Reading an antibody interface with a Lysobacter sigma factor domain

The starting design is an antibody Fv that sits against a largely helical surface of its target, an RNA polymerase sigma factor 70 region 4 type 2 domain-containing protein from Lysobacter. Every structure and binding outcome here comes from computation rather than experiment.

The target sequence: MDADFPLPFDKRLPTPAERVWAEFLSVLDALPPTARAAFMLHDVFGATLEDVSNVLGQPPAACREQLAMARRCAHEHARRLASPTRPS

The starting antibody: VH: QVQLVQSGAEVKKPGSSVKVSCKASGGFFSSEALSWVRQAPGQGLEWMGGIIPMLDIINYAQKFQGRVTITADESTSTAYMELSSLRSEDTAVYYCARIGYGLSGSFDIWGQGTMVTVSS VL: DIQMTQSPSTLSASVGDRVTITCRASRDISNRLAWYQQKPGKAPKLLIYLADRLESGVPSRFSGSGSGTEFTLTISSLQPDDFATYYCQQTSILKDYTFGGGTKVEIK

Computed backbone of the complex, before any changes:
């Protein structure tokens, strides 16, 4: 798991990172299902690309493309949270 | 911390079915990855299948394909495992367990277990 | 399916002993291996993930090593709380998990 993503949430009072995590998961809903699944399996659960390919029934090259798309979405979301001014 | 609480012990006759529930405490059930693992008395651990509700992913161990059904109800944060055509060798403790984030498939949180006894 | 062979099946030891448990995979699983501790009537508890990573809250006397096909769990100085059964597991994400047969650590 990359240090840019918050830790899994806890059932106690949510921390700011847990709130960011919940919002991020909702942003992933805008992705195609396979991109969301590849990202969750690989970057969140720590599966290898081989495991992702096997679980999703997609070739490794397709899985890499899906991961790249999801990572761009995650990065763009993080930039929006850091910027109070909307670009035009 | 996430807690997994399972339904109570059951006694079943051969040929019937059992449905065990696993309720997760907390708010983000849909992103959890949950598995069912059983343990016959005095025996080891055996993975049966798992589900990630958010991704609509459900996978079953080959041994149980066709007899096990795993479902989730997000409104109640509850996963279910139903095993049909029960036989005496299905007598076991049935656990639900969570795959931890960043733990590469390891189960970091386990339910308390549900004893299912199959006897004539 | 990947077969996981644990040895020994039973081990007698005294408090203070160094205990080593071995797990062998039927093929290369890289570092995708976990170790669990289980006491009678209780659910398993995760000790080690990714072969050598200590789970949070687990005492530092527990350690794991190995990669490929050969793995070990070591308890550097056995404590009364450590008498239990230990399982290794080949890990995957919702795909054909395989557990070892277990190693029961008993009081000598």
């Amino acid at each position: 798991m990359d240090a840019d993503f918050p830790l899994p949430f806890d059932k106690r009072l949510p921390t700011p990172a847990e709130r960011v995590w919940a919002e991020f998961l909702s942003v992933l809903d805008a992705l195609p299902p396979t991109a969301r699944a590849a990202f969750m399996l690989h970057d969140v659960f720590g599966a290898t690309l081989e495991d992702v390919s096997n679980v999703l029934g997609q070739p490794p090259a397709a899985c890499r493309e899906q991961l790249a798309m999801a990572r761009r979405c995650a990065h763009e979301h993080a930039r929006r949270l850091a910027s109070p001014t909307r670009p035009s | 911390q996430v807690q997994l609480v399972q339904s109570g012990a059951e006694v079943k006759k051969p040929g019937s079915s059992v449905k065990v529930s696993c309720k997760a405490s907390g708010g983000f059930f849909s992103s959890e990855a949950l598995s069912w693992v059983r343990q016959a008395p005095g025996q080891g651990l055996e993975w049966m299948g798992g589900i990630i509700p958010m991704l609509d992913i459900i996978n079953y161990a080959q041994k149980f394909q066709g007899r096990v059904t795993i479902t989730a109800d997000e409104s109640t944060s509850t996963a279910y495992m139903e095993l049909s055509s029960l036989r005496s060798e299905d007598t076991a403790v049935y656990y639900c367990a969570r795959i931890g984030y960043g733990l590469s498939g390891s189960f970091d949180i386990w339910g308390q277990g549900t004893m299912v006894t199959v006897s004539s | 399916d990947i077969q996981m062979t644990q040895s020994p099946s039973t081990l007698s030891a005294s408090v203070g002993d160094r205990v080593t448990i071995t797990c062998r995979a039927s093929r290369d699983i890289s570092n995708r291996l976990a170790w669990y501790q289980q006491k009678p009537g209780k659910a398993p508890k995760l000790l080690i993930y990714l072969a050598d990573r200590l789970e949070s809250g687990v005492p530092s006397r527990f350690s794991g090593s190995g990669s490929g096909t050969e793995f070990t769990l070591t308890i550097s100085s056995l404590q009364p709380d450590d008498f239990a059964t230990y399982y290794c597991q080949q890990t995957s994400i919702l795909k054909d998990y395989t557990f070892g047969g277990g190693t029961k650590v008993e009081i000598k």

Numbering runs sequentially along each chain, not by an antibody scheme. In CDR-H1, heavy-chain F28 and S31 rest on target A22 and L25. In CDR-H2, heavy-chain M54, L55 and I57 together cover target L25, R36, A37, M40, L41 and V55. CDR-H3 meets target V44 and F45 through side chains and backbone hydrogen bonds. Light-chain I93 joins the cluster around target F45, while light-chain R32 forms a salt bridge with target D51. This design is our first incumbent, the best so far, from which each mutant is made and against which it is judged.

1. What happens if we move a single methyl group, with heavy-chain I99L in CDR-H3? The mutation is predicted to weaken binding greatly. Isoleucine lies against target F45, whereas the leucine mutant has no reliably modelled pose. Branching may matter beside that ring, but there are no new contacts to check the idea against. The incumbent stays.

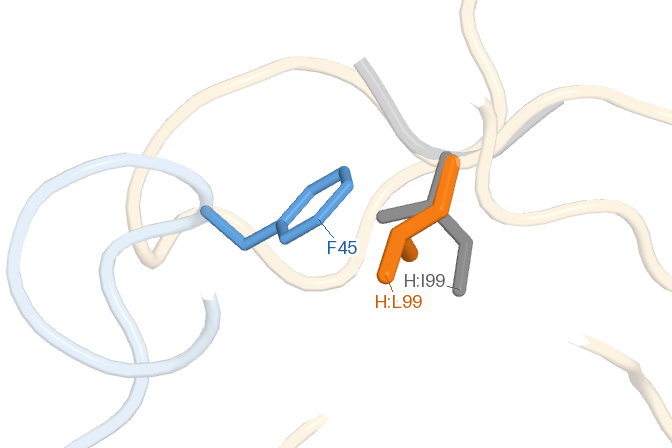
Heavy-chain I99L is laid onto the earlier pose beside target F45, with the old side chain gray, the new one orange and the target residue blue. Each close-up shows one of several predicted models, with close polar atoms joined by dashes; the description keeps to bonds found in a majority of the models.

2. How does heavy-chain F28T, a small polar residue in place of a CDR-H1 ring, fare? Predicted binding weakens sharply, and we keep the incumbent. Phenylalanine touches target A22; with threonine, the antibody cannot be placed with confidence. Lost hydrophobic surface is a plausible cause.

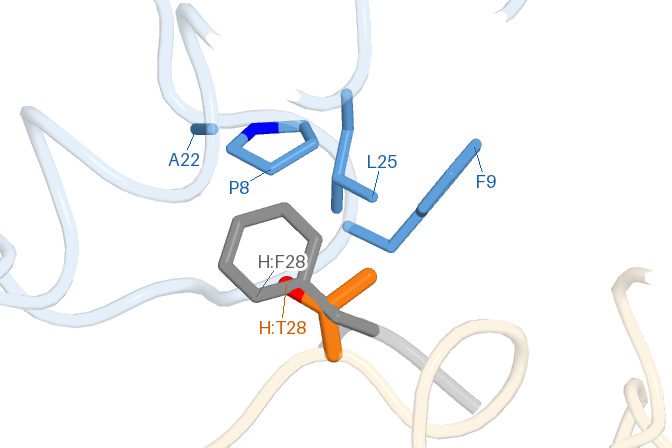
Heavy-chain F28T is shown with target P8, F9, A22 and L25.

3. What about adding a positive charge to that loop, with heavy-chain S30R? This is predicted to strengthen binding. Serine has no consistent partner on the target, but arginine reaches target D29 and forms a salt bridge. Its length and charge appear to put an idle position to use. The mutant becomes the incumbent, and S30R is carried forward.

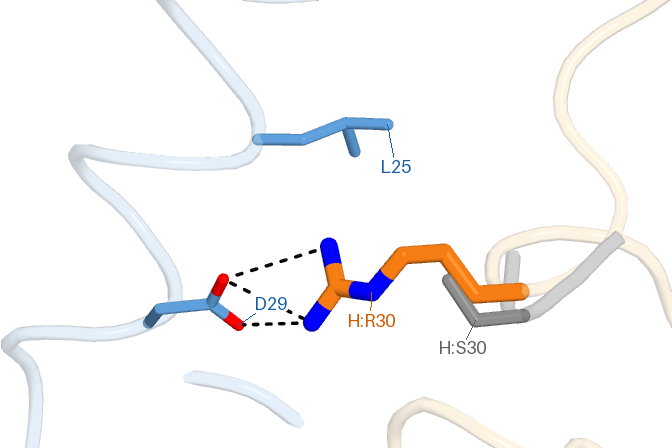
Heavy-chain S30R appears with target L25 and D29.

4. What does a larger hydrophobic group do in CDR-H2, as in heavy-chain I57F? It is predicted to weaken binding, so isoleucine stays. Either side chain contacts target V55. Elsewhere, heavy-chain I52 gains contact with target F45, and light-chain L94 with target D51 and V55, but heavy-chain S104 loses its hydrogen bond to the backbone of target G46. The added packing may not repay that disturbance.

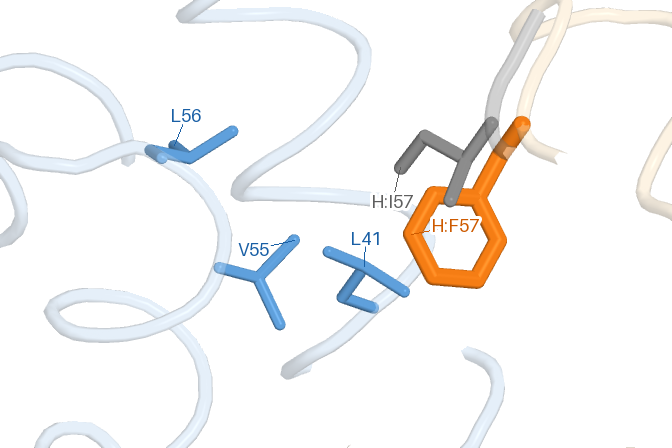
Heavy-chain I57F is drawn with target L41, V55 and L56.

5. Suppose we exchange the CDR-H1 ring for an aliphatic side chain, with heavy-chain F28I? Binding is predicted to strengthen, and this mutant, carrying S30R and F28I, is the new incumbent. With S30R present, the phenylalanine already contacts target E18, W21, A22 and L25, and isoleucine meets the same residues, while heavy-chain M54 loses touch with target L28. The contacts alone do not explain the gain; isoleucine may simply fit this helix face more snugly.

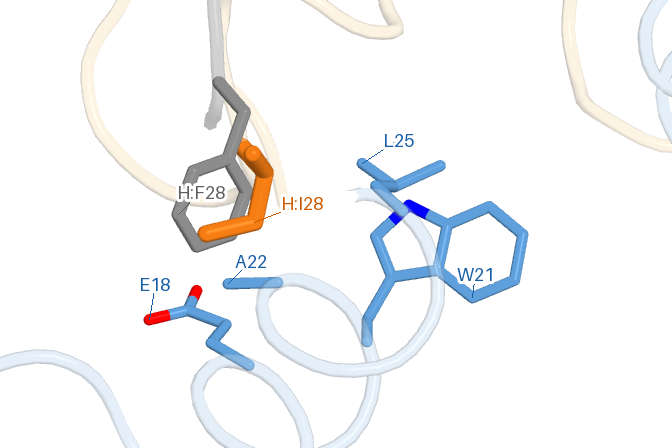
Heavy-chain F28I is shown with target E18, W21, A22 and L25.

6. How does CDR-H3 respond to the charge of heavy-chain L103R? Predicted binding is essentially unchanged. Leucine only grazes target F45, and arginine forms a backbone-to-backbone hydrogen bond with it. Such a bond does not use the side chain, which suggests that the charge contributes little. The incumbent stands.

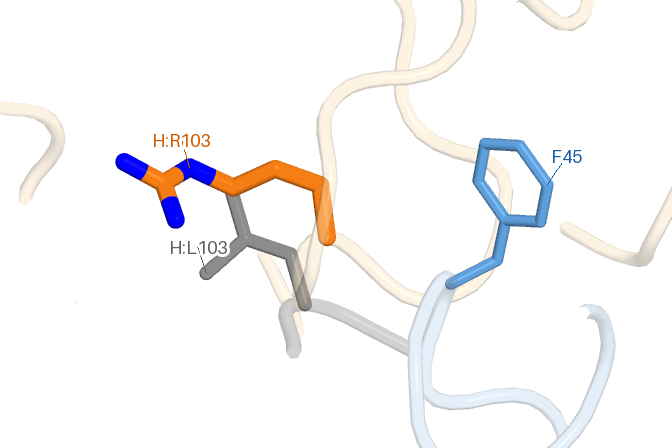
Heavy-chain L103R appears beside target F45.

7. And if a CDR-H1 glycine becomes an acid, through heavy-chain G27E? The mutation is predicted to weaken binding severely and is dropped. The glycine backbone hydrogen-bonds to target E18, whereas glutamate instead forms a salt bridge with target R12. Perhaps the loop needs glycine's conformational freedom, or the new acid sits poorly near target E18. A salt bridge has to be weighed against what it replaces.

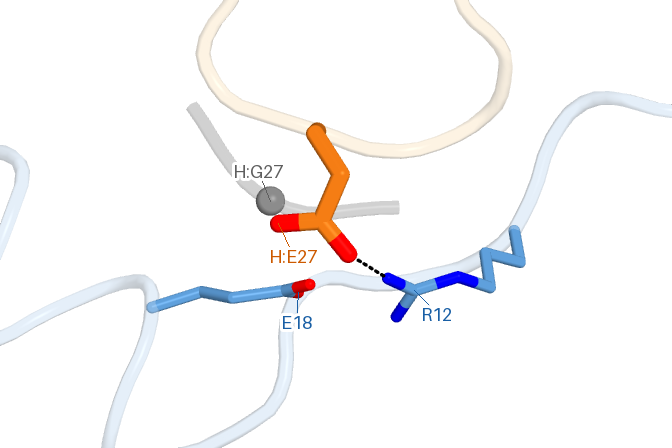
Heavy-chain G27E is drawn with target R12 and E18.

8. What follows when the neighbouring glycine takes a large ring, in heavy-chain G26W? Binding is predicted to stay about level, so the incumbent remains. Glycine brushes target R12 and E18, tryptophan merely brushes target T15, and heavy-chain I28 loses contact with target L25. This position seems to lie at the rim, where bulk is tolerated but finds little to hold.

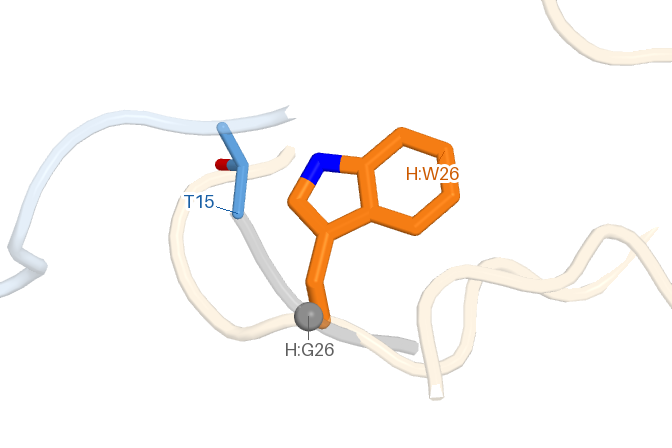
Heavy-chain G26W is shown near target T15, with the old antibody laid onto the new pose.

9. What does an amide side chain do in CDR-H3, with heavy-chain G102N? Predicted binding weakens, and glycine stays. The backbone hydrogen bond with target V44 survives, but light-chain K95 loses its bond to the backbone of target N54. Asparagine may nudge the loop enough to affect the neighbouring chain.

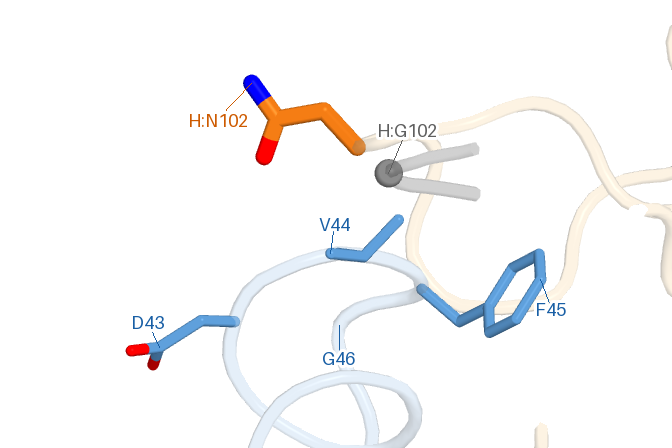
Heavy-chain G102N appears with target D43, V44, F45 and G46.

10. How about trading one ring for another next door, with heavy-chain Y101H? This is predicted to weaken binding greatly, leaving the incumbent in place. Tyrosine spans target W21, V44 and F45, of which histidine retains only F45. Also lost are the contacts of heavy-chain I28 with target A22, heavy-chain I99 with target F45, and light-chain K95 with target N54. The smaller, more polar ring probably covers too little of this hydrophobic patch.

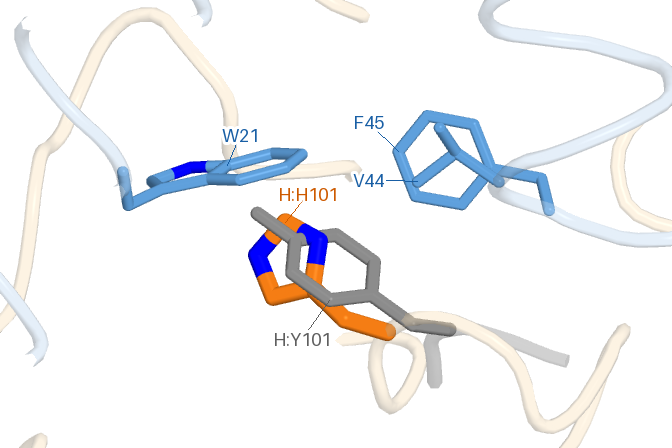
Heavy-chain Y101H is drawn with target W21, V44 and F45.

11. What if we shorten a CDR-L3 lysine, with light-chain K95S? A large weakening of binding is predicted, and lysine is retained. It donates a hydrogen bond to the backbone of target N54, which serine is probably too short to reach. The mutant yields no trustworthy pose, however, so we cannot tell how much that bond accounts for.

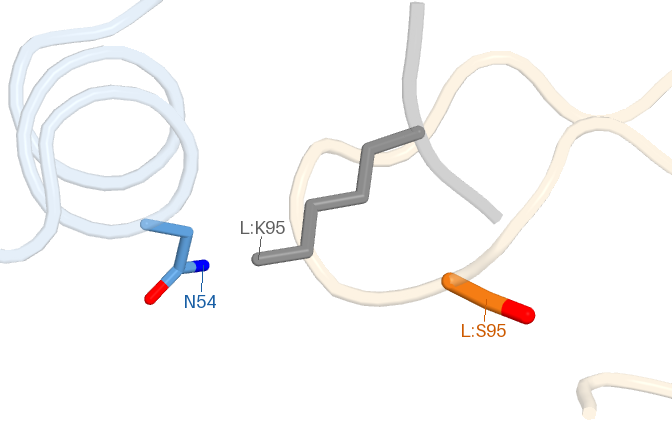
Light-chain K95S is laid onto the earlier pose beside target N54.

12. Where does heavy-chain G105N, further along CDR-H3, leave us? Predicted binding hardly moves. Glycine's glancing contact with target F45 becomes a backbone hydrogen bond, and light-chain L94 picks up target A47 and V55. In exchange, heavy-chain S104 loses its bond to target G46, and light-chain I93 leaves target L41 and A47. Gains and losses appear to cancel, and we keep the incumbent.

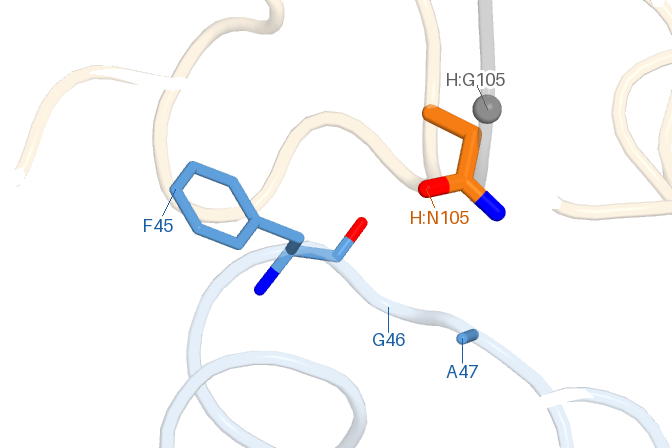
Heavy-chain G105N is shown with target F45, G46 and A47.

13. What comes of a small hydroxyl side chain in CDR-H1, with heavy-chain I28S? Binding is predicted to weaken sharply, so isoleucine stays. It lies across target E18, W21, A22 and L25, where serine only skims W21 and L25; heavy-chain M54 regains target L28 without rescuing the mutant. Together with the threonine result, this suggests that the position needs a substantial hydrophobic group.

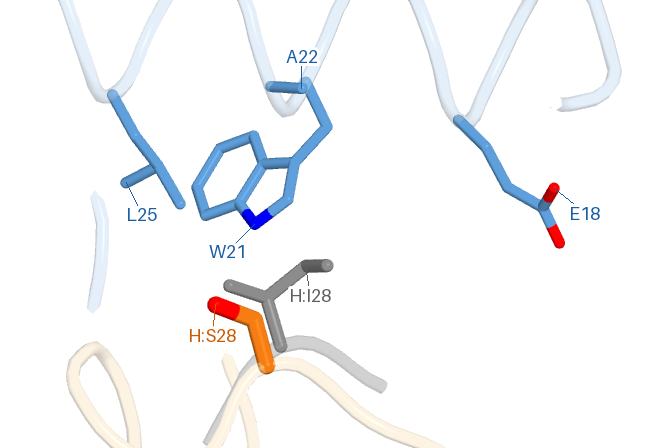
Heavy-chain I28S appears with target E18, W21, A22 and L25.

14. How does another CDR-H1 arginine, heavy-chain S31R, turn out? It is predicted to weaken binding greatly and is not kept. Serine touches target L25 and hydrogen-bonds to target W21; arginine keeps only the former, and heavy-chain I28 comes away from target E18, W21 and A22. New contacts join heavy-chain D108 to target K11, light-chain S92 to target D51 and light-chain I93 to target F45, yet they do not compensate. The long side chain likely pushes CDR-H1 off its helix.

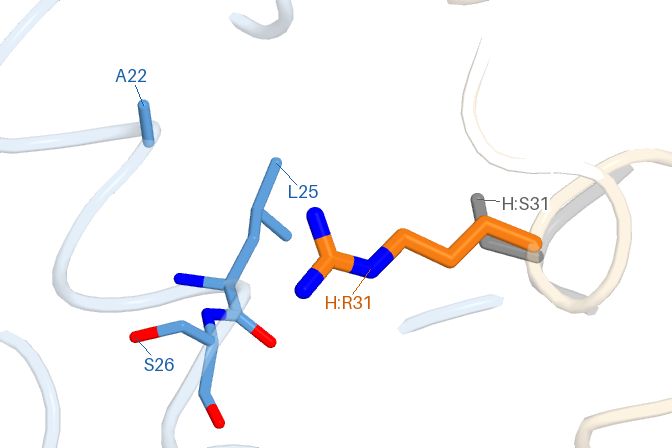
Heavy-chain S31R is drawn with target A22, L25 and S26, with the old antibody laid onto the new pose.

15. What does a flexible, nonpolar side chain do in CDR-H3, with heavy-chain Y101M? Predicted binding is much the same, and the incumbent holds. Methionine reaches target W21, V44 and F45, just as tyrosine does. Heavy-chain I28 and I99 and light-chain K95 lose the same contacts as in the histidine mutant, so those losses alone seem affordable. The comparison points to coverage of the patch, rather than aromaticity, as what matters here.

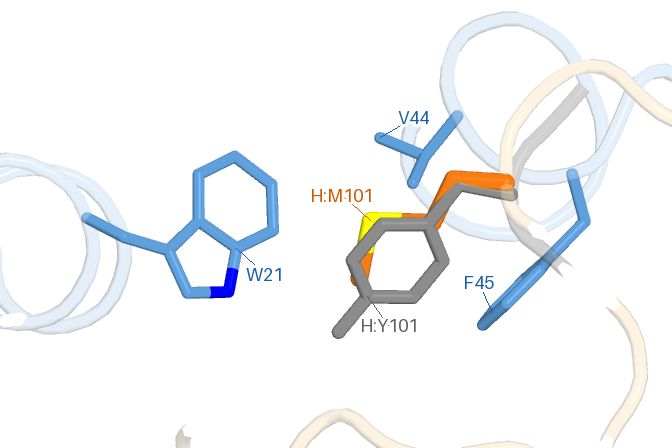
Heavy-chain Y101M is shown with target W21, V44 and F45.

16. And what of stiffening CDR-H2, with heavy-chain L55P? The mutation is predicted to weaken binding severely, and leucine stays. Leucine nestles among target R36, A37, M40 and L41, while proline reaches only A37 and L41, and the pose shifts. Heavy-chain S104 loses its hydrogen bonds with target F45 and G46. Heavy-chain I57 takes over target L41 from light-chain I93, which moves to target F45, and light-chain L94 meets target D51. Proline's short reach and constrained backbone may both help unseat the antibody.

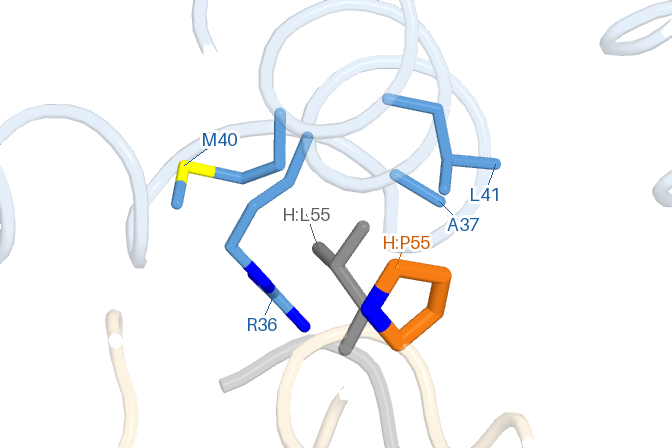
Heavy-chain L55P appears with target R36, A37, M40 and L41.

The best design overall carries heavy-chain S30R and F28I. It is predicted to bind far more strongly than the start, and its interface is modelled with confidence.

Its sequence: VH: QVQLVQSGAEVKKPGSSVKVSCKASGGIFRSEALSWVRQAPGQGLEWMGGIIPMLDIINYAQKFQGRVTITADESTSTAYMELSSLRSEDTAVYYCARIGYGLSGSFDIWGQGTMVTVSS VL: DIQMTQSPSTLSASVGDRVTITCRASRDISNRLAWYQQKPGKAPKLLIYLADRLESGVPSRFSGSGSGTEFTLTISSLQPDDFATYYCQQTSILKDYTFGGGTKVEIK

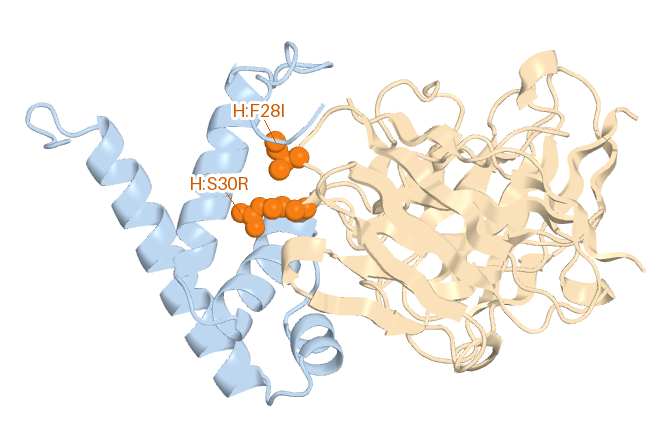
The whole final complex shows the target in pale blue and the antibody in pale orange, with heavy-chain I28 and R30 as orange spheres.

So what does this target want from a binder? Along the helix from target E18 to D29, the predictions favor a hydrophobic side chain at heavy-chain position 28, with isoleucine the best of those tried. They also favor heavy-chain R30, which pairs with target D29 and hydrogen-bonds to the backbone of target L25, and the small, hydrogen-bonding heavy-chain G27 and S31.

Around target W21, V44 and F45, they favor heavy-chain I99 and a side chain at heavy-chain position 101 that spans the patch, either tyrosine or methionine, while heavy-chain G102 and S104 pair with the target backbone. Heavy-chain L55 suits the surface from target R36 to L41, heavy-chain I57 suits target V55, and the long light-chain K95 is worth keeping near target N54.

On the heavy chain, the predictions argue against small polar residues at 28, glutamate at 27, arginine at 31, proline at 55, phenylalanine at 57, leucine at 99, histidine at 101 and asparagine at 102. They favor adding a contact from an unused position while leaving the hydrophobic cover and the backbone pairing intact.